Scientist: The target is adenylate kinase from the Parcubacteria group: MDTKIYVAGKICSGKSTLAKKIAEHTGYPLISFGGILKDHLVRSDIPVTRESLQRIGQELIDQLGYDGFLRWSIEHSPQIQWNGPLIVDGLRHGTIYIRLVGLFPRGVLVYCVCDLGTQLARLMTRDQLDENDARETLSHETEQYVSELEASANLFFRPGDLADDFLAQLDALIKQQQ

The starting design is a 75-residue minibinder: SEEVKRLLEKMAIYLFKVIMDINKLIRISINLLENPEGLSEEELEGVRKALAFFRRQFSKYFEMYEAVQEALKRQ

This is the structural model for those sequences.
Amino acid sequence: MDTKIYVAGKICSGKSTLAKKIAEHTGYPLISFGGILKDHLVRSDIPVTRESLQRIGQELIDQLGYDGFLRWSIEHSPQIQWNGPLIVDGLRHGTIYIRLVGLFPRGVLVYCVCDLGTQLARLMTRDQLDENDARETLSHETEQYVSELEASANLFFRPGDLADDFLAQLDALIKQQQ
Amino acid sequence: SEEVKRLLEKMAIYLFKVIMDINKLIRISINLLENPEGLSEEELEGVRKALAFFRRQFSKYFEMYEAVQEALKRQ
């Protein structure tokens, strides 16, 4: 009824594609923090680029802190019923996840697993980087916050998993939140 | 130092796990209060007191987690 589905994973792991499949399956609305920032830039007539999204996201965190960024994000997504069923994509910070869990105790954390080689290939293509630059980009992701989310995940989507089996397990976990 | 940074990273991971386990207790407490069949009024009052205690512990451990994260920024 009010269960959140949180989708996490490393950069270029396929987590956003998985989030869309979950949304199609559940009928739950899908929100991402990146999407909220994108909508804000559009309303402000600022061109949306990877650079501008990264800049505004970091500026908000620097000015408001993580708690302030979460409050700002809720205020800037008024079409979303945060008290209802919702898929949340774009989690990158343990502090934000802990605050969401404190506000909405019923939730399922899904972690999208991807091997390093696949991540590198996707990142090199997406950002037009050579292997060394792509490896450096991936190394900036702190192992700590990824370890925290991975260690707390209720369900994993791994290479080779069948989508129908995964979605059936997700349905069972959502039912268990009641 | 690198040793201090490593210890703080470990502490943050353990605090995160403790916070998530406290949340499981909060969720179970809420579910019992919403589906109270088979529980006496005395048992339900016990669950209400436990929920209040778990919520206080959640906040306390989150403050510790935030303090560790601030210390990590200085490393």
């Amino acid at each position: 009824m009010d269960t959140k589905i949180y989708v996490a994973g490393k950069i270029c792991s396929g987590k956003s594609t998985l989030a869309k499949k979950i949304a199609e399956h559940t009928g739950y609305p899908l929100i991402s923090f990146g999407g909220i920032l994108k909508d804000h830039l559009v309303r402000s007539d600022i061109p949306v680029t990877r650079e501008s999204l990264q800049r505004i996201g970091q500026e908000l965190i620097d000015q408001l802190g993580y708690d302030g960024f979460l409050r700002w994000s809720i205020e800037h997504s008024p079409q979303i019923q945060w008290n209802g069923p919702l898929i949340v994509d774009g989690l990158r910070h343990g502090t934000i996840y802990i605050r969401l869990v404190g506000l909405f105790p019923r939730g399922v954390l899904v972690y999208c697993v991807c091997d390093l080689g696949t991540q590198l290939a996707r990142l090199m293509t997406r950002d037009q980087l050579d292997e060394n630059d792509a490896r450096e980009t991936l190394s900036h992701e702190t192992e700590q916050y990824v370890s925290e989310l991975e260690a707390s995940a209720n369900l994993f989507f791994r290479p080779g998993d069948l989508a129908d089996d995964f979605l059936a397990q997700l349905d069972a976990l959502i039912k268990q939140q009641q | 130092s690198e040793e201090v940074k490593r210890l703080l990273e470990k502490m943050a991971i353990y605090l995160f796990k403790v916070i998530m386990d406290i949340n499981k207790l909060i969720r179970i407490s809420i579910n019992l209060l919403e589906n109270p069949e088979g529980l006496s009024e005395e048992e339900l009052e016990g669950v209400r007191k436990a929920l209040a205690f778990f919520r206080r512990q959640f906040s306390k451990y989150f403050e510790m987690y935030e303090a560790v994260q601030e210390a990590l920024k200085r490393q």

How does it sit?

Colleague: Two binder helices lie against the target. Phe16, Met20, Phe58, Phe62 and Tyr65 gather around the target's helical Ile98. At one edge, binder Tyr65 hydrogen-bonds to target Glu148; at the other, binder Asn31 and Glu34 meet the target's loop residue Arg106. All structures and binding outcomes here are predicted, not measured.

Scientist: Does Q69H make the binder stickier?

Colleague: Yes, it is predicted to be stickier. In the second helix, Gln69 only grazes target Gln144 and Glu148. Histidine rests against Tyr145 and hydrogen-bonds to Glu148, probably anchoring this edge, while binder Glu9 gains a backbone hydrogen bond to Gln144. This mutant becomes the running best.

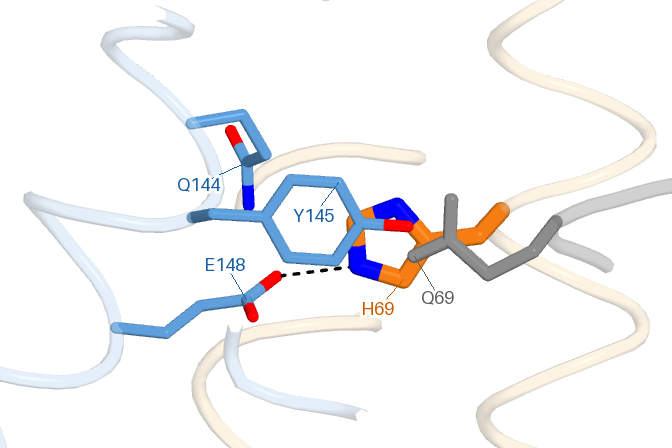
Q69H, with the old side chain gray, the new one orange, and target Gln144, Tyr145 and Glu148 blue. The close-ups each come from a single predicted structure, whose polar contacts are dashed; some don't hold up in repeat predictions, and the text doesn't count them.

Scientist: How would you categorise I13V?

Colleague: Affinity-neutral, as modelled. Ile13, in the first helix, leans on target Glu148, which the shorter valine just brushes. That packing seems to matter little. Isoleucine stays.

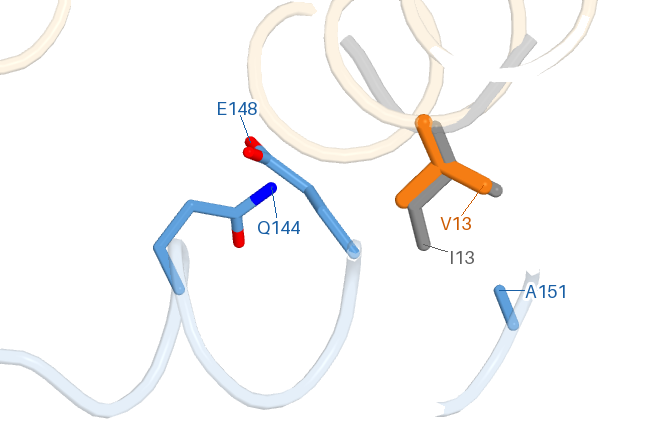
I13V beside target Gln144, Glu148 and Ala151.

Scientist: With M20Y, is binding tightened or loosened?

Colleague: Greatly loosened, the prediction says. Met20 nestles against target Tyr97, but the mutant has no reliable placement. A rigid ring may not fit where flexible methionine does.

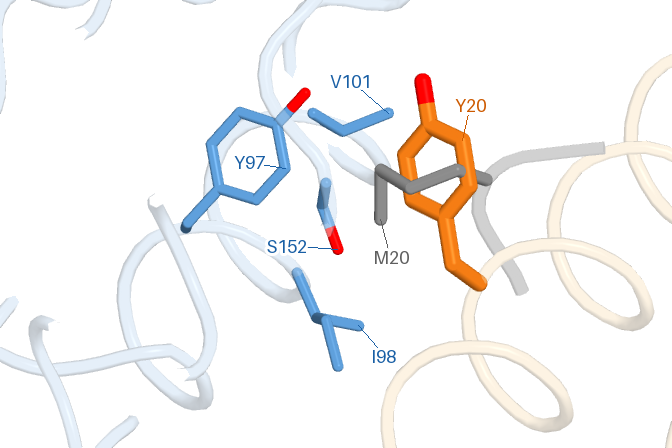
M20Y with target Tyr97, Ile98, Val101 and Ser152.

Scientist: Were the binder to carry V47S, how would it fare?

Colleague: Likely better than the running best. Neither side chain at this second-helix position keeps in touch with the target, so contacts don't explain the gain. Ser47 is carried forward.

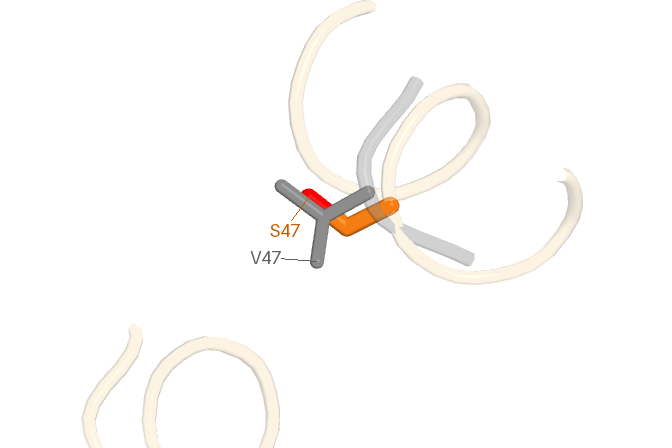
V47S, with no target residue close enough to draw.

Scientist: Is it stickier with R6K?

Colleague: No, about equally sticky in the model. One positive side chain replaces another early in the first helix, and neither engages the target. Arg6 remains.

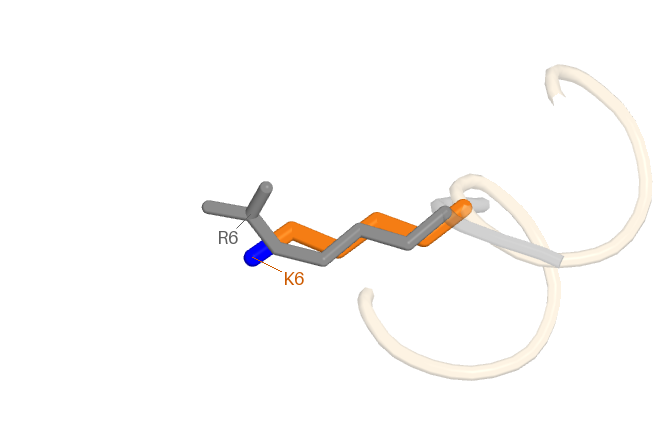
R6K, with no target residue nearby.

Scientist: Which category does K73A fall into?

Colleague: Predicted affinity-neutral. Near the second helix's end, neither lysine nor alanine holds a target contact, so the charge looks dispensable. The running best is unchanged.

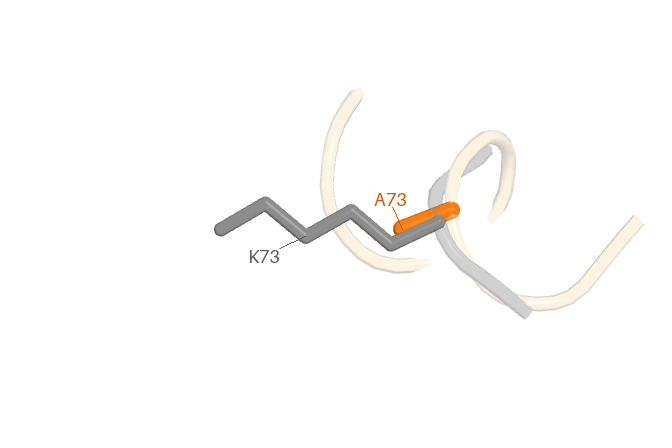
K73A, with no target residue in view.

Scientist: Does N23D tighten or loosen binding?

Colleague: It loosens it sharply, by the look of the model. Binder Asn23 touches target Val101 and hydrogen-bonds to the backbone of Pro105. Aspartate lacks the amide's donor hydrogens and hardly reaches Val101. Binder Arg27 finds new backbone bonds, but Ile26 leaves target Pro105 and Phe16 leaves Leu149.

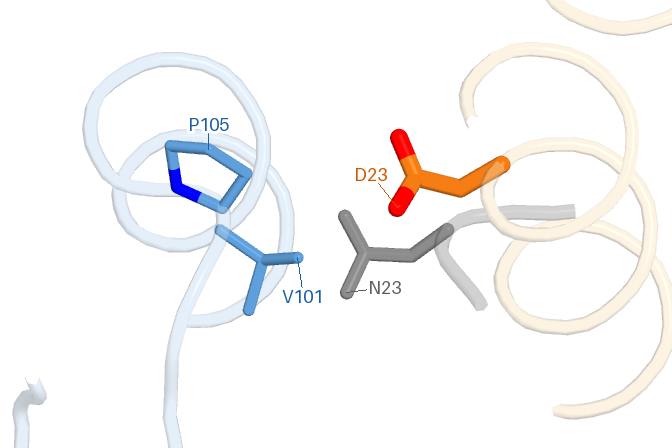
N23D beside target Val101 and Pro105.

Scientist: How would V18T+I19T+R27V+L32R fare against the running best?

Colleague: Likely better. In the first helix, Val27 gives up arginine's hydrogen bonds to target Gln176 and Gln177 and lies against Pro105 and Arg106, perhaps relieving repulsion between the arginines. Thr19 has less contact with target Ile98 than isoleucine has, while binder Met20 gains packing on Ile98 and Val101. Positions 18 and 32 have no lasting contact either way. No single mutation can take the credit, and all four go forward.

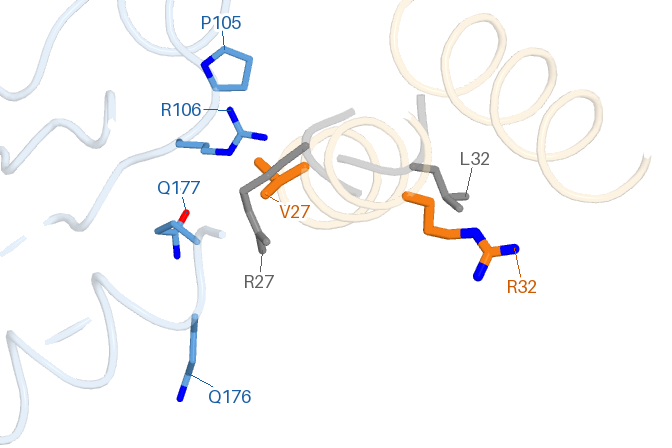
R27V and L32R, with target Pro105, Arg106, Gln176 and Gln177.

Scientist: Does K17F+I26V+Y65H+H69M make it stickier?

Colleague: No, it is predicted to be far less sticky, with no trustworthy pose. In the running best, Lys17 touches target Ala151, Ile26 touches Pro105, and Tyr65 covers Gly94, Thr95 and Ile98. Both Tyr65 and His69 hydrogen-bond to target Glu148. Replacing both partners could be costly, but the four effects can't be separated.

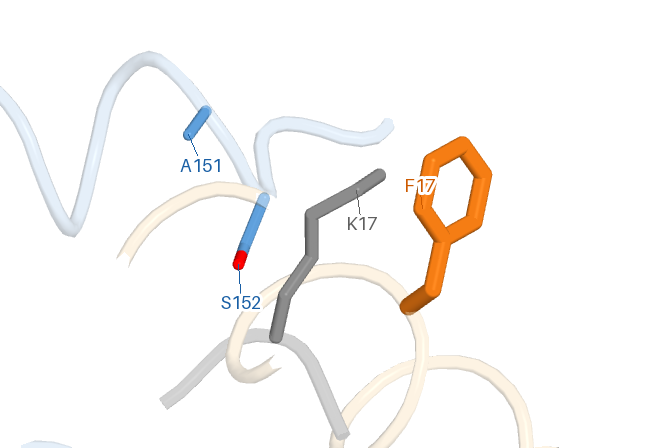
K17F overlaid on the earlier pose, near target Ala151 and Ser152.

Scientist: How does E66R classify?

Colleague: Strongly affinity-reducing, as computed. Glu66, on the second helix, forms a salt bridge with target Arg99. The mutant finds no dependable pose, plausibly because attraction becomes repulsion.

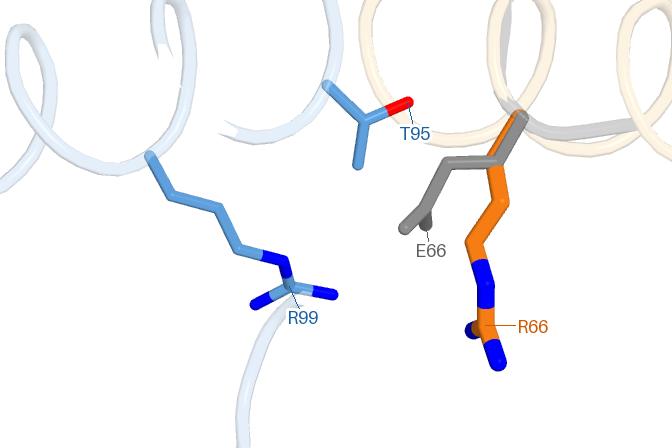
E66R overlaid on the earlier pose, near target Thr95 and Arg99.

Scientist: Is binding tighter or looser with F16V?

Colleague: Much looser, the model suggests. Binder Phe16 spans target Gly94, Tyr97, Ile98, Glu148, Leu149 and Ser152. Valine probably leaves much of that pocket empty, and no convincing complex emerges.

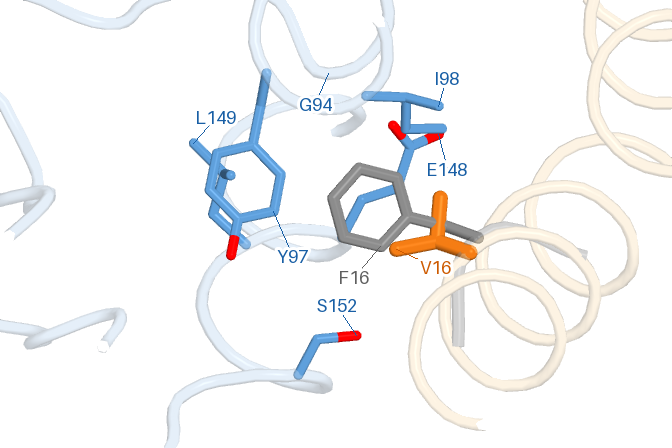
F16V overlaid on the earlier pose, among target Gly94, Tyr97, Ile98, Glu148, Leu149 and Ser152.

Scientist: How would a binder carrying E9K compare?

Colleague: Likely on par with the running best. Both residues touch target Gln144 and keep the backbone hydrogen bond, which presumably explains the indifference to charge. Glu9 stays.

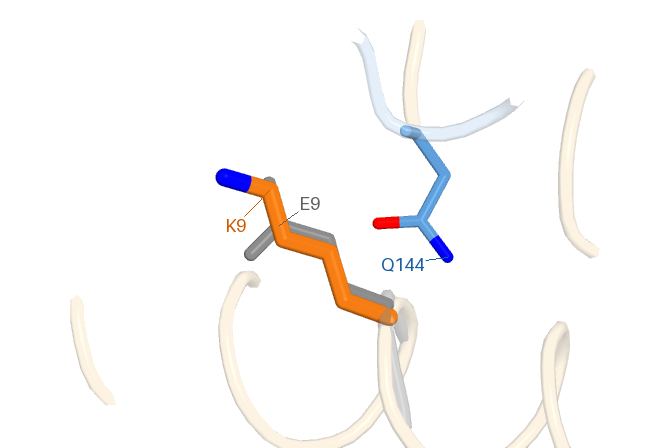
E9K beside target Gln144.

Scientist: Would K17V+E34R+F58N+F62A be stickier?

Colleague: No, far less sticky by prediction, and its placement is uncertain. Lys17 touches target Ala151, Glu34 pairs with Arg106, and the two phenylalanines cover the stretch from Thr95 to Gly102, both touching Ile98. Removing the rings and reversing the charge could each hurt, but neither is tested alone.

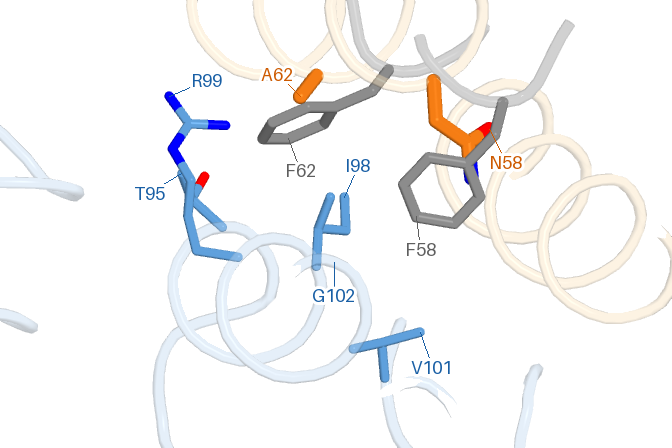
F62A and F58N with target Thr95, Ile98, Arg99, Val101 and Gly102.

Scientist: And the category for N23E?

Colleague: Heavily affinity-reducing, in the model. Asparagine's contacts with target Val101 and Pro105 disappear and the binder shifts, with Lys17, Ile26 and Asn31 also losing packing. Like aspartate, glutamate cannot ordinarily donate a hydrogen bond to the backbone carbonyl, which may explain both results.

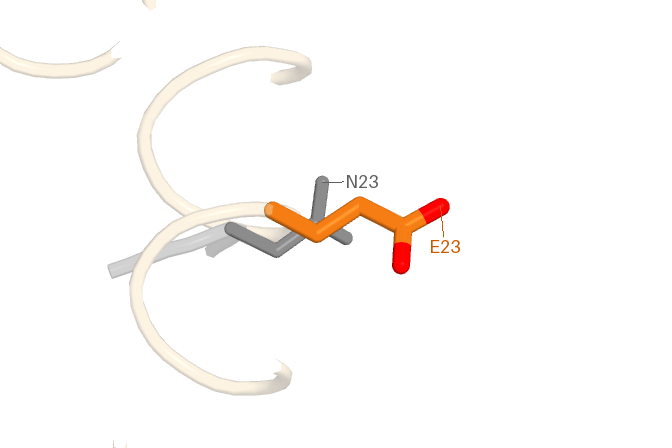
N23E, with the old binder overlaid on the new pose and no target residue nearby.

Scientist: Tightened or loosened with N31Y?

Colleague: Severely loosened, going by the prediction. Binder Asn31 hydrogen-bonds to target Arg106 and the Gln177 backbone, and touches Gln178. Bulky tyrosine probably cannot reproduce that compact network, and the mutant has no credible pose.

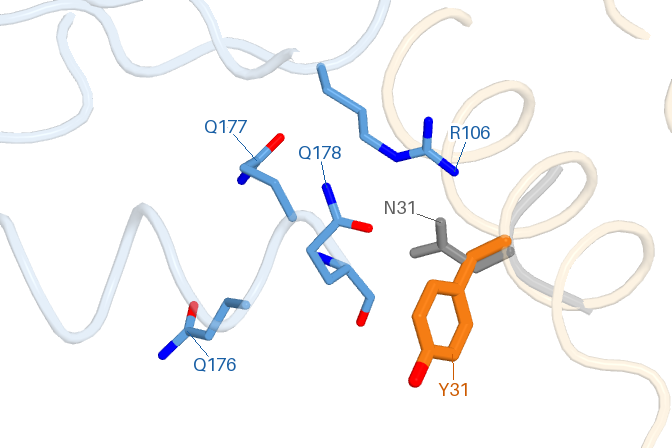
N31Y overlaid on the earlier pose, near target Arg106, Gln176, Gln177 and Gln178.

Scientist: How would it do with A12D?

Colleague: Likely worse than the running best. Binder Ala12 merely skims target Gln144 and Glu148. Aspartate presses a negative charge against Glu148, and that repulsion may be why binder Glu9 lets go of Gln144 and Ile13 of Glu148.

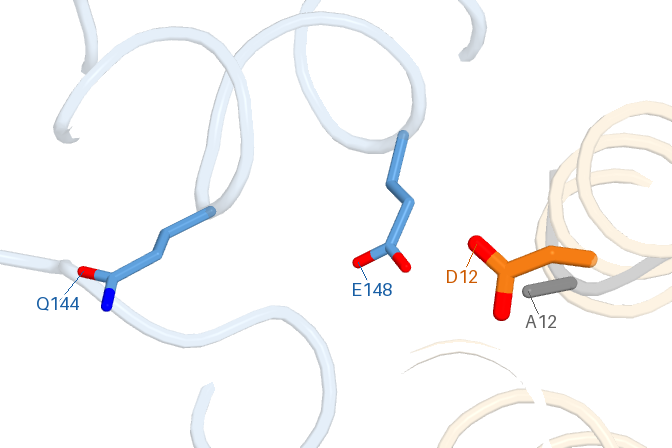
A12D beside target Gln144 and Glu148.

Scientist: Does F16L add stickiness?

Colleague: No, it is expected to be much less sticky, without a secure pose. Leucine is hydrophobic and larger than valine, yet it too falls short, suggesting that the pocket between target Tyr97 and Leu149 needs phenylalanine's broad, flat ring.

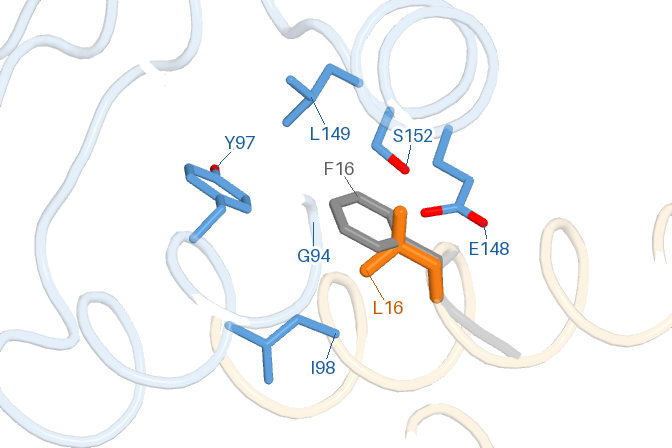
F16L overlaid on the earlier pose, among target Gly94, Tyr97, Ile98, Glu148, Leu149 and Ser152.

Scientist: Where would you class K17Q?

Colleague: Affinity-neutral, by prediction. Glutamine trades lysine's packing on target Ala151 for a hydrogen bond to its backbone, apparently an even exchange. Lys17 is retained.

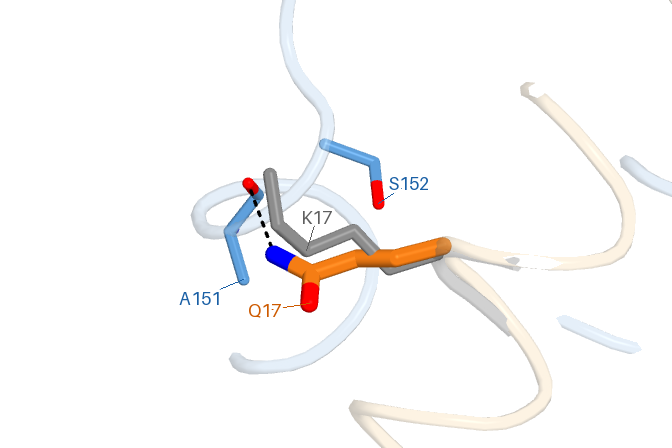
K17Q near target Ala151 and Ser152.

Scientist: Which design is best overall?

Colleague: The one carrying V18T+I19T+R27V+L32R+V47S+Q69H. It is predicted to bind far better than the start, with a confidently modelled interface.

Its sequence is: SEEVKRLLEKMAIYLFKTTMDINKLIVISINRLENPEGLSEEELEGSRKALAFFRRQFSKYFEMYEAVHEALKRQ

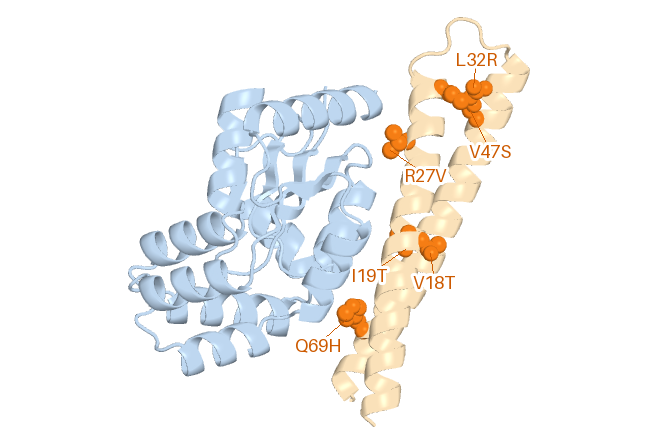
The final complex, with the target pale blue, the binder pale orange and the changed side chains as orange spheres.

Scientist: So what does this target want from a binder?

Colleague: The predictions favor a closely fitted hydrophobic centre around target Ile98, with an aromatic ring at binder position 16 and flexible methionine at 20. Phe58, Phe62 and Tyr65 complete that surface, though they are only changed in groups.

Around it, they favor matched polar partners: Asn23 for the target's Pro105 backbone, Asn31 for Arg106 and Gln177, Glu66 for Arg99, and His69 alongside Tyr65 for Glu148. Binder Glu34 also pairs with Arg106, but its own contribution is untested. Binder positions 6, 9, 13, 17 and 73 tolerate the single swaps tried.

On the binder, they argue against smaller aliphatic side chains at 16, tyrosine at 20 or 31, acids at 12 or 23, and a positive charge at 66.